# Recognition of a shikimate kinase by a helical minibinder

The target, a shikimate kinase from Bacteroidota: MIIYLIGFMGSGKSTFGRRMASRAGWEFADLDSLIENTEGRSVEDIFRDPGEDYFREIEADILRRIPRDHNMVIACGGGTPCFKDNLEYMNSTGVTVYLKHDVATLLHRLSRVKKVRPLIKDMSSEGLENYISKKLAEREVNYNKARLIIDGLKADPGKLMDVILSHPPYNEEHQQ

The starting binder, 63 residues long: EKRKITVEELRRIKKYYKEGRISQDMVIDYIFDKIEEWDENGDDDEDDEELDELFEILKEVLE

In silico complex, binder last:
């Protein structure tokens, strides 16, 4: 079984996913790490040559090459569900979980880091808020198609994992 | 993920954005993920040059 974590950048997918996987003794992977391991080079090197378009194509390919006989939690990039039919593929091959945060929460999570560095205070919060609001609205068209939509502030990774394993949403015979 | 990002790597990411190799959306996704990784690791090193560079790039890309 594969569990795909999707959601906006800054939603805590990697930490949440590691805790889910740890609960059941499952493997955890960040999709960028799977890309790097398969390509034998960093994401930064891929961006250098040949660039973003190749990164998105290889991301989609690697997503489709993940062995389905493995028990894994995969943290996807914020844009992963929005490229081609990646979301439809993930819904057909595993359990998608949208770790949902509203704009105010996402902004607050980034602003919390500002306490550590005075230099960060000079960044326009209006520009950041406008970007997050626009991009989240664009991407939520895809995120809201996830099998499970979870409140990212209140959800407990271990309890969610227990629920999924007890009542697996896609292991049910869908034509019964 | 425990992979440590460097200031030099971040400067190359900014260069790729300026050269049009990666879009605004891609560079912002990358920067936000690295900021979150820093925050989740709880690393309070007094020498946060990487964090400073992350926010400088974010500020520049959002202008």
């Amino acid at each position: 079984m594969i569990i795909y974590l999707i959601g906006f950048m800054g939603s805590g997918k990697s930490t949440f996913g590691r805790r889910m996987a740890s609960r059941a003794g499952w493997e955890f992977a960040d999709l960028d790490s799977l890309i790097e391991n398969t390509e034998g080079r960093s994401v930064e090197d891929i961006f250098r040559d040949p660039g973003e378009d190749y990164f998105r194509e290889i991301e989609a390919d690697i997503l489709r090459r993940i062995p389905r006989d493995h028990n894994m939690v995969i943290a996807c990039g914020g844009g992963t569900p929005c490229f081609k039919d990646n979301l439809e593929y993930m819904n057909s091959t595993g359990v998608t979980v949208y770790l949902k945060h509203d704009v105010a929460t996402l902004l607050h999570r980034l602003s919390r880091v500002k306490k550590v560095r005075p230099l960060i205070k000079d960044m326009s919060s209006e520009g950041l808020e406008n970007y997050i609001s626009k991009k989240l609205a664009e991407r939520e068209v895809n995120y809201n198609k996830a099998r499970l939509i979870i409140d990212g502030l209140k959800a407990d990774p271990g309890k969610l994992m227990d629920v999924i394993l007890s009542h697996p949403p896609y292991n049910e015979e869908h034509q019964q | 993920e425990k992979r440590k990002i460097t200031v030099e790597e971040l400067r190359r990411i900014k260069k790729y954005y300026k050269e049009g190799r990666i879009s605004q959306d891609m560079v912002i996704d990358y920067i936000f993920d690295k900021i979150e990784e820093w925050d989740e690791n709880g690393d309070d090193d007094e020498d946060d040059e990487e964090l400073d560079e992350l926010f400088e790039i974010l500020k520049e890309v959002l202008e």

The site has three regions. On one side, target F47 lies among the charged E44, R48 and E52. In the middle are the target's glycine-rich loop, including M9 and G10, and its R56 and R139. On the other side, target L110, V113, I120, M123, L128 and Y131 form a largely nonpolar surface. The binder's first helix meets the F47 region, its second runs across the middle, and its third covers the nonpolar side.

All structures and binding effects here are inferred by computation, and none is observed. Each step mutates the parent, the best binder so far.

## Step 1: Y16L, D25Y and D52R

Binder Y16 hydrogen-bonds to target E44 and rests against F47 and R48. Binder D25 engages target Y131 and K135, while binder D52 grazes target L119. The variant is predicted to bind far worse. No reliable complex emerges, so the cause is uncertain, though losing both an aromatic contact and a salt bridge could be costly.

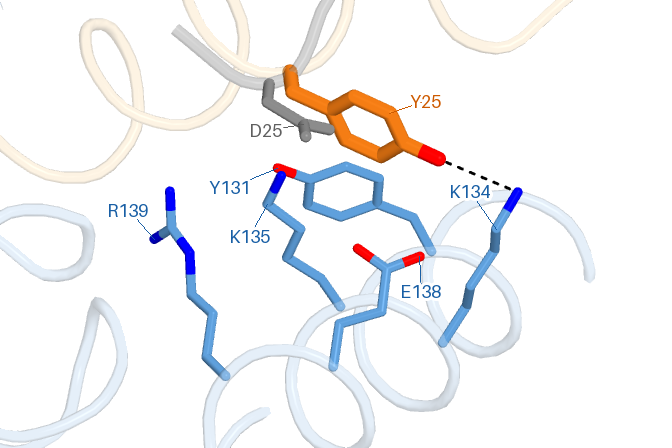
D25Y near target Y131, K135 and R139, with the old side chain gray, the new one orange and target residues blue. Dashes in these pictures mark polar contacts in a single prediction; some don't hold up in repeat predictions, and the text doesn't count them.

## Step 2: R21G, E46G and F55M

Binder R21 lies along target R48 and hydrogen-bonds to its backbone. Binder E46 has no lasting partner, and binder F55 touches target I120. These mutations likely disfavor complex formation strongly. M55 reaches target L119, I120 and M123, but G21 all but leaves the interface. That loss, or the flexibility of two new glycines, may be responsible.

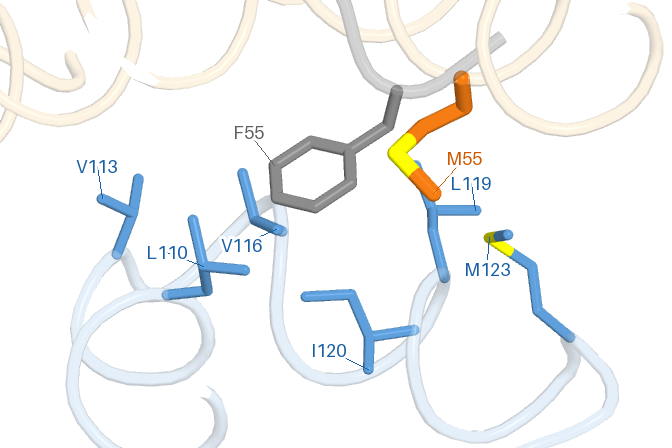
F55M among target L119, I120 and M123.

## Step 3: E9Q and M26L

Binder E9 sits near the like charge of target E44, and binder M26 contacts target F47, E52, F55 and R56. With both mutations, the modelled complex is tighter. Q9 makes no persistent contact, L26 keeps the old partners except R56, and binder Y30 now hydrogen-bonds to target E44 in place of binder Y16. Relief of repulsion and a less flexible side chain at 26 could each help. This variant becomes the parent.

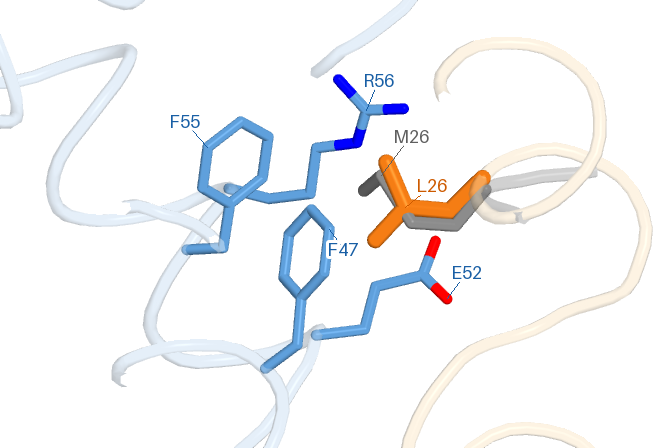
M26L beside target F47, E52, F55 and R56.

## Step 4: I28F and F55L

Binder I28 touches target Y131, and in this parent binder F55 spans target L110, V116, I120 and M123. The computed verdict is that the pair destabilizes binding. F28 adds target L128, but L55 reaches only target L119, suggesting that leucine underfills the space the ring occupied.

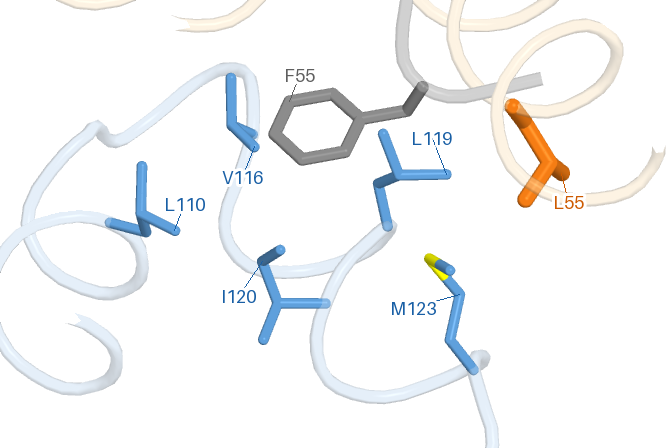
F55L with target L110, V116, L119, I120 and M123.

## Step 5: D45Y and F55L

The same replacement of binder F55 now accompanies a mutation at binder D45, a loop residue without a steady partner. In silico, this should lower affinity. Y45 finds no partner either, and L55 touches only target V116 and L119. Two setbacks sharing F55L point toward the lost ring, although neither isolates it.

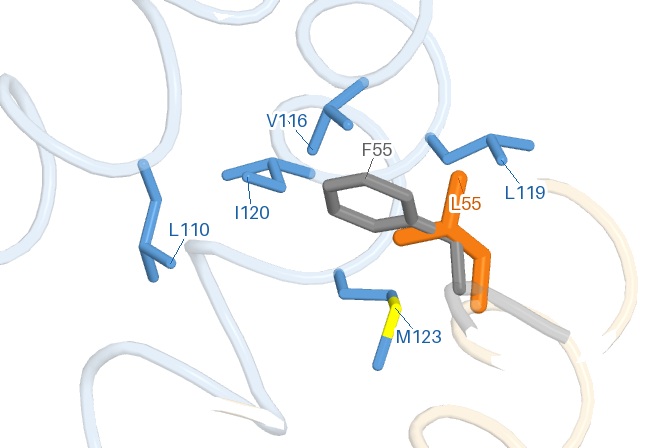
F55L near target V116, L119 and I120.

## Step 6: I22R and Y30L

Binder I22 and Y30 both lean on target F47, and Y30 also hydrogen-bonds to target E44. Predicted binding drops sharply. The binder cannot be placed with confidence; plausibly, adding a charge and removing a ring spoils the nonpolar enclosure of target F47.

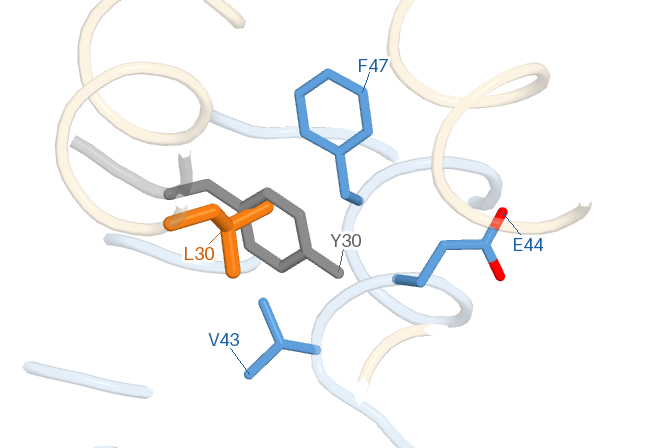
Y30L near target V43, E44 and F47.

## Step 7: R21Q, E40S and L62V

Binder R21 contacts target R48, binder E40 engages target T15 and R18, and binder L62 lies against target L128 and Y131. This variant probably binds much worse. Q21 and S40 preserve the hydrogen bonds, but Q21 no longer lies along target R48, the salt bridge to target R18 disappears, and V62 loses target Y131. Several modest losses may add up.

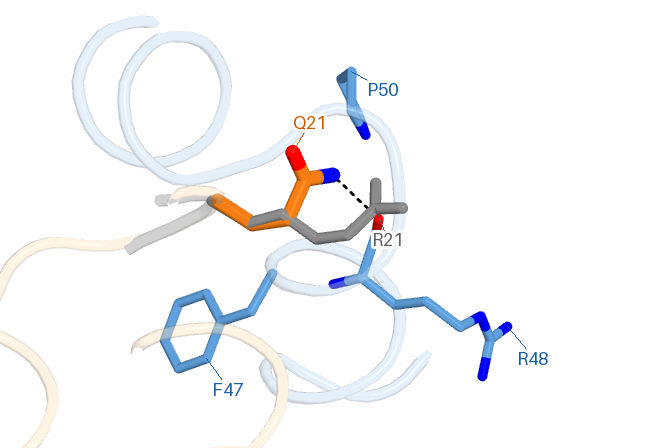
R21Q beside target F47, R48 and P50.

## Step 8: I28M, F32L and L51I

Binder I28 touches target Y131, binder F32 sits among target F8, M9, L110, L128 and I132, and binder L51 meets target V113 and V116. The combination likely favors complex formation. M28 retains Y131, L32 keeps only M9 and L110, and I51 meets V113 and R117. Binder E36 gains a hydrogen bond to the target G10 backbone, and binder D52 a salt bridge to target R117. Perhaps the smaller residue at 32 lets the helix settle, but no single mutation can be credited. All three pass into the new parent.

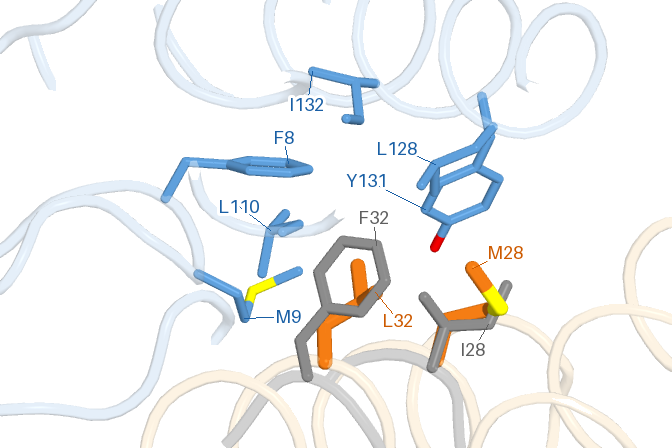
F32L and I28M among target F8, M9, L110, L128 and Y131.

## Step 9: R21K, W38V and D52I

Binder R21 hydrogen-bonds to the target R48 backbone, binder W38 touches target V113, and binder D52 pairs with target R117. With these mutations, the modelled complex is about as tight as before. K21 keeps the hydrogen bond and adds contact with R48, while V38 and I52 lose their partners. Those contacts may be dispensable, or offset by the gains. The parent stays.

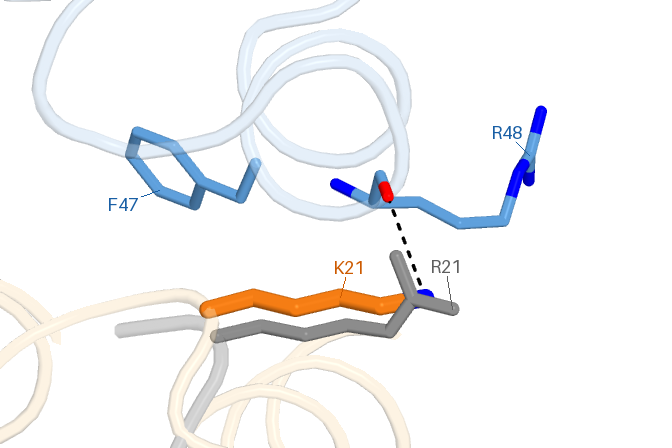
R21K beside target F47 and R48.

## Step 10: R3N, E36H and D52E

Binder R3 forms salt bridges with target E36 and E44. The binder's own E36 hydrogen-bonds to the backbone of target G10 and G12, and binder D52 pairs with target R117. The change is computed to destabilize binding. N3 detaches, H36 touches target G10, R109 and L110 without those hydrogen bonds, and E52 of the binder shifts to target L119. Glycine-rich kinase loops typically cradle phosphate, so a carboxylate probably suits this one better than histidine.

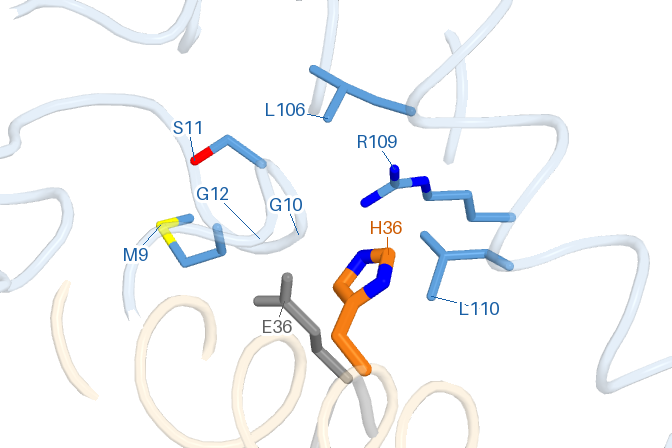
E36H near target G10, G12, R109 and L110.

## Step 11: Y16F, D29N and Y30F

Binder Y16 contacts target F47 and R48, binder D29 bridges target R56 and R139, and binder Y30 hydrogen-bonds to target E44. In silico, affinity should fall. Both new phenylalanines still meet target F47, but F30 cannot bond to E44, and N29 trades the salt bridges for a hydrogen bond to R139. The missing hydroxyl and charge are likely contributors.

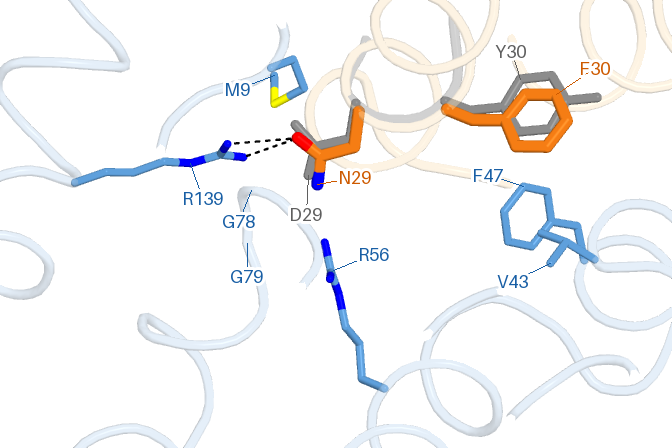
D29N and Y30F with target M9, V43, F47, R56 and R139.

## Step 12: I13F, Y16R and E46S

Binder I13 touches target E44 and F47, binder Y16 touches target F47 and R48, and the backbone of binder E46 bonds to target R117. Expected binding drops steeply. F13 keeps only F47, S46 lets go, and R16 touches only R48. Swapping a ring against target F47 for a positive charge beside an arginine is plausibly a poor exchange.

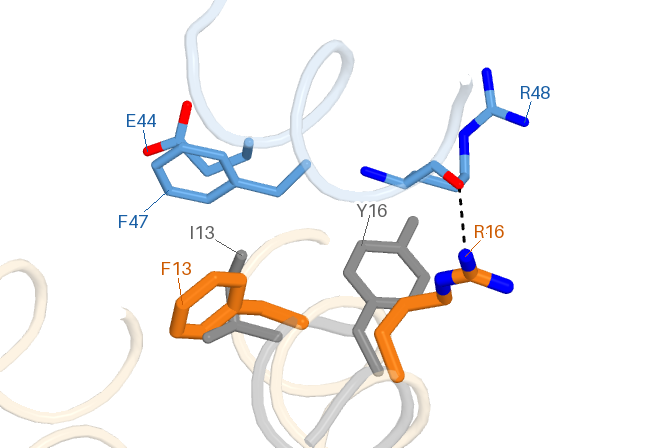
Y16R and I13F near target E44, F47 and R48.

## Step 13: Q24A, L26V and L32D

Binder Q24 touches target Y131, binder L26 meets target F47, E52 and F55, and binder L32 meets target M9 and L110. The variant probably binds far worse. The binder shifts position, A24 scarcely reaches Y131, and V26 loses target F55. Binder D32 bonds to the target G10 backbone but abandons L110, while binder E36 loses G10. A charge in this nonpolar setting may drive the displacement.

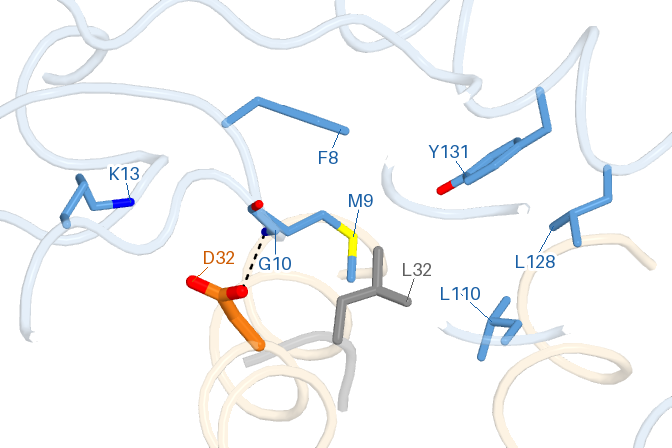
L32D among target F8, M9, G10 and L110.

## Step 14: R21Y and L58N

Binder R21 bonds to the target R48 backbone, and binder L58 contacts target M123 and L128. The pair likely weighs heavily against complex formation. Y21 lies against R48 without that bond, and N58 loses L128. A polar amide seems ill suited to this greasy patch.

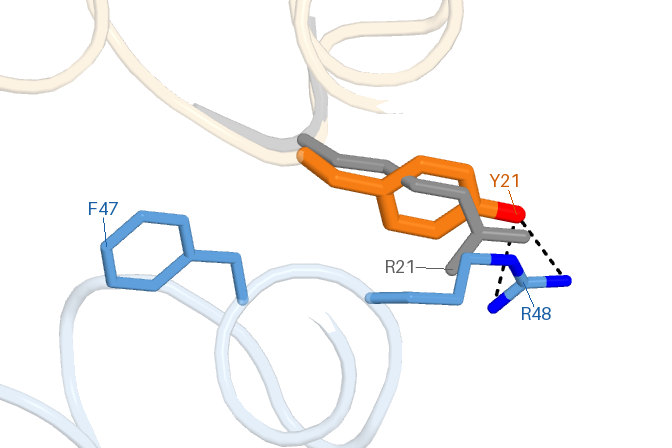
R21Y beside target F47 and R48.

## Step 15: R21K and D48E

The mutations replace binder R21, bonded to the target R48 backbone, and binder D48, which has no regular partner. The modelled complex is essentially no different in strength. K21 again preserves the bond, and the longer E48 forms a salt bridge with target R117, perhaps too exposed to add much. The parent stays.

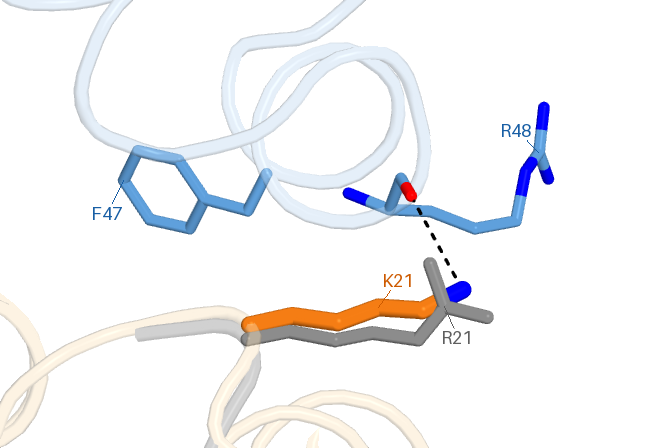
R21K with target F47 and R48.

## Step 16: R3F, Y30I and L32K

Binder R3 pairs with target E36 and E44, binder Y30 engages target E44 and F47, and binder L32 contacts target M9 and L110. The computed verdict is severe destabilization. No credible binding arrangement is found, which fits earlier setbacks involving an aliphatic residue at 30 or a charge at 32.

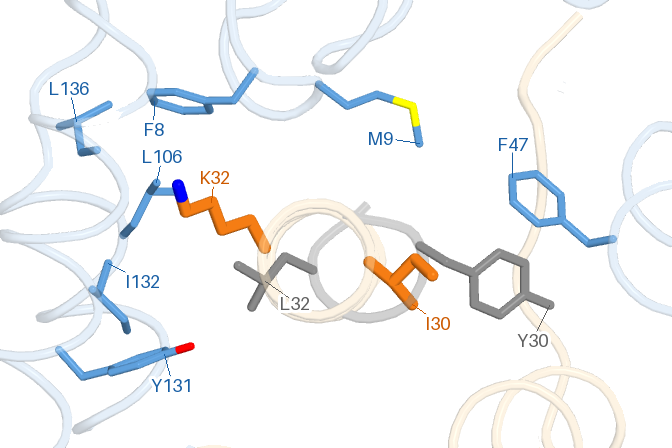
L32K and Y30I near target F8, M9, F47 and Y131.

## Step 17: D33S, K34H and E40K

Binder D33 lies near the like charge of target D32, binder K34 brushes target E44, and binder E40 hydrogen-bonds to target T15. In silico, affinity should hardly change. S33 removes one repulsion, H34 stays peripheral, and K40 loses the bond while approaching the like charge of target R18. These effects may cancel, and the parent stays.

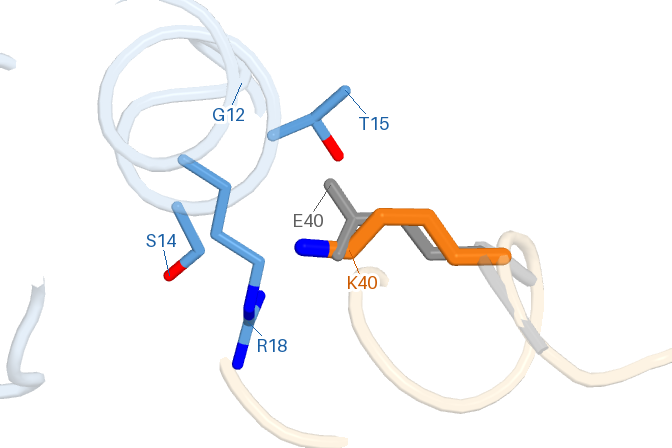
E40K near target T15 and R18.

## The resulting binder

The best design comes from step 8 and carries E9Q, M26L, I28M, F32L and L51I. It is predicted to bind better than the start, with a confidently modelled interface.

Its sequence: EKRKITVEQLRRIKKYYKEGRISQDLVMDYILDKIEEWDENGDDDEDDEEIDELFEILKEVLE

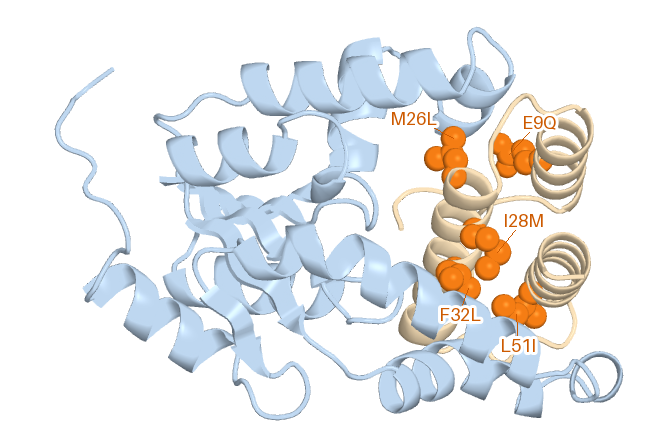
The final complex, with the target pale blue, the binder pale orange and side chains that differ from the start as orange spheres.

## What this target wants

Because mutations always come in groups, these preferences are inferences. The predictions favor surrounding target F47 with binder I13, Y16, I22, L26 and Y30, the last also offering its hydroxyl to target E44. At binder position 21, arginine or lysine can bond to the target R48 backbone; every variant with a neutral residue there fares much worse.

In the middle, they favor acidic side chains at binder 25, facing target K135, at 29, facing target R56 and R139, and at 36, facing the glycine-rich loop. On the nonpolar side, they favor leucine at binder 32, phenylalanine at 55, and leucines at 58 and 62, with M28 and I51 alongside.

The predictions discourage a charge at binder 32, loss of the rings at 16, 30 or 55, and a polar residue at 58. Binder positions 33, 34, 38, 40, 48 and 52 tolerate at least some substitutions, and a further salt bridge at the rim need not improve predicted binding.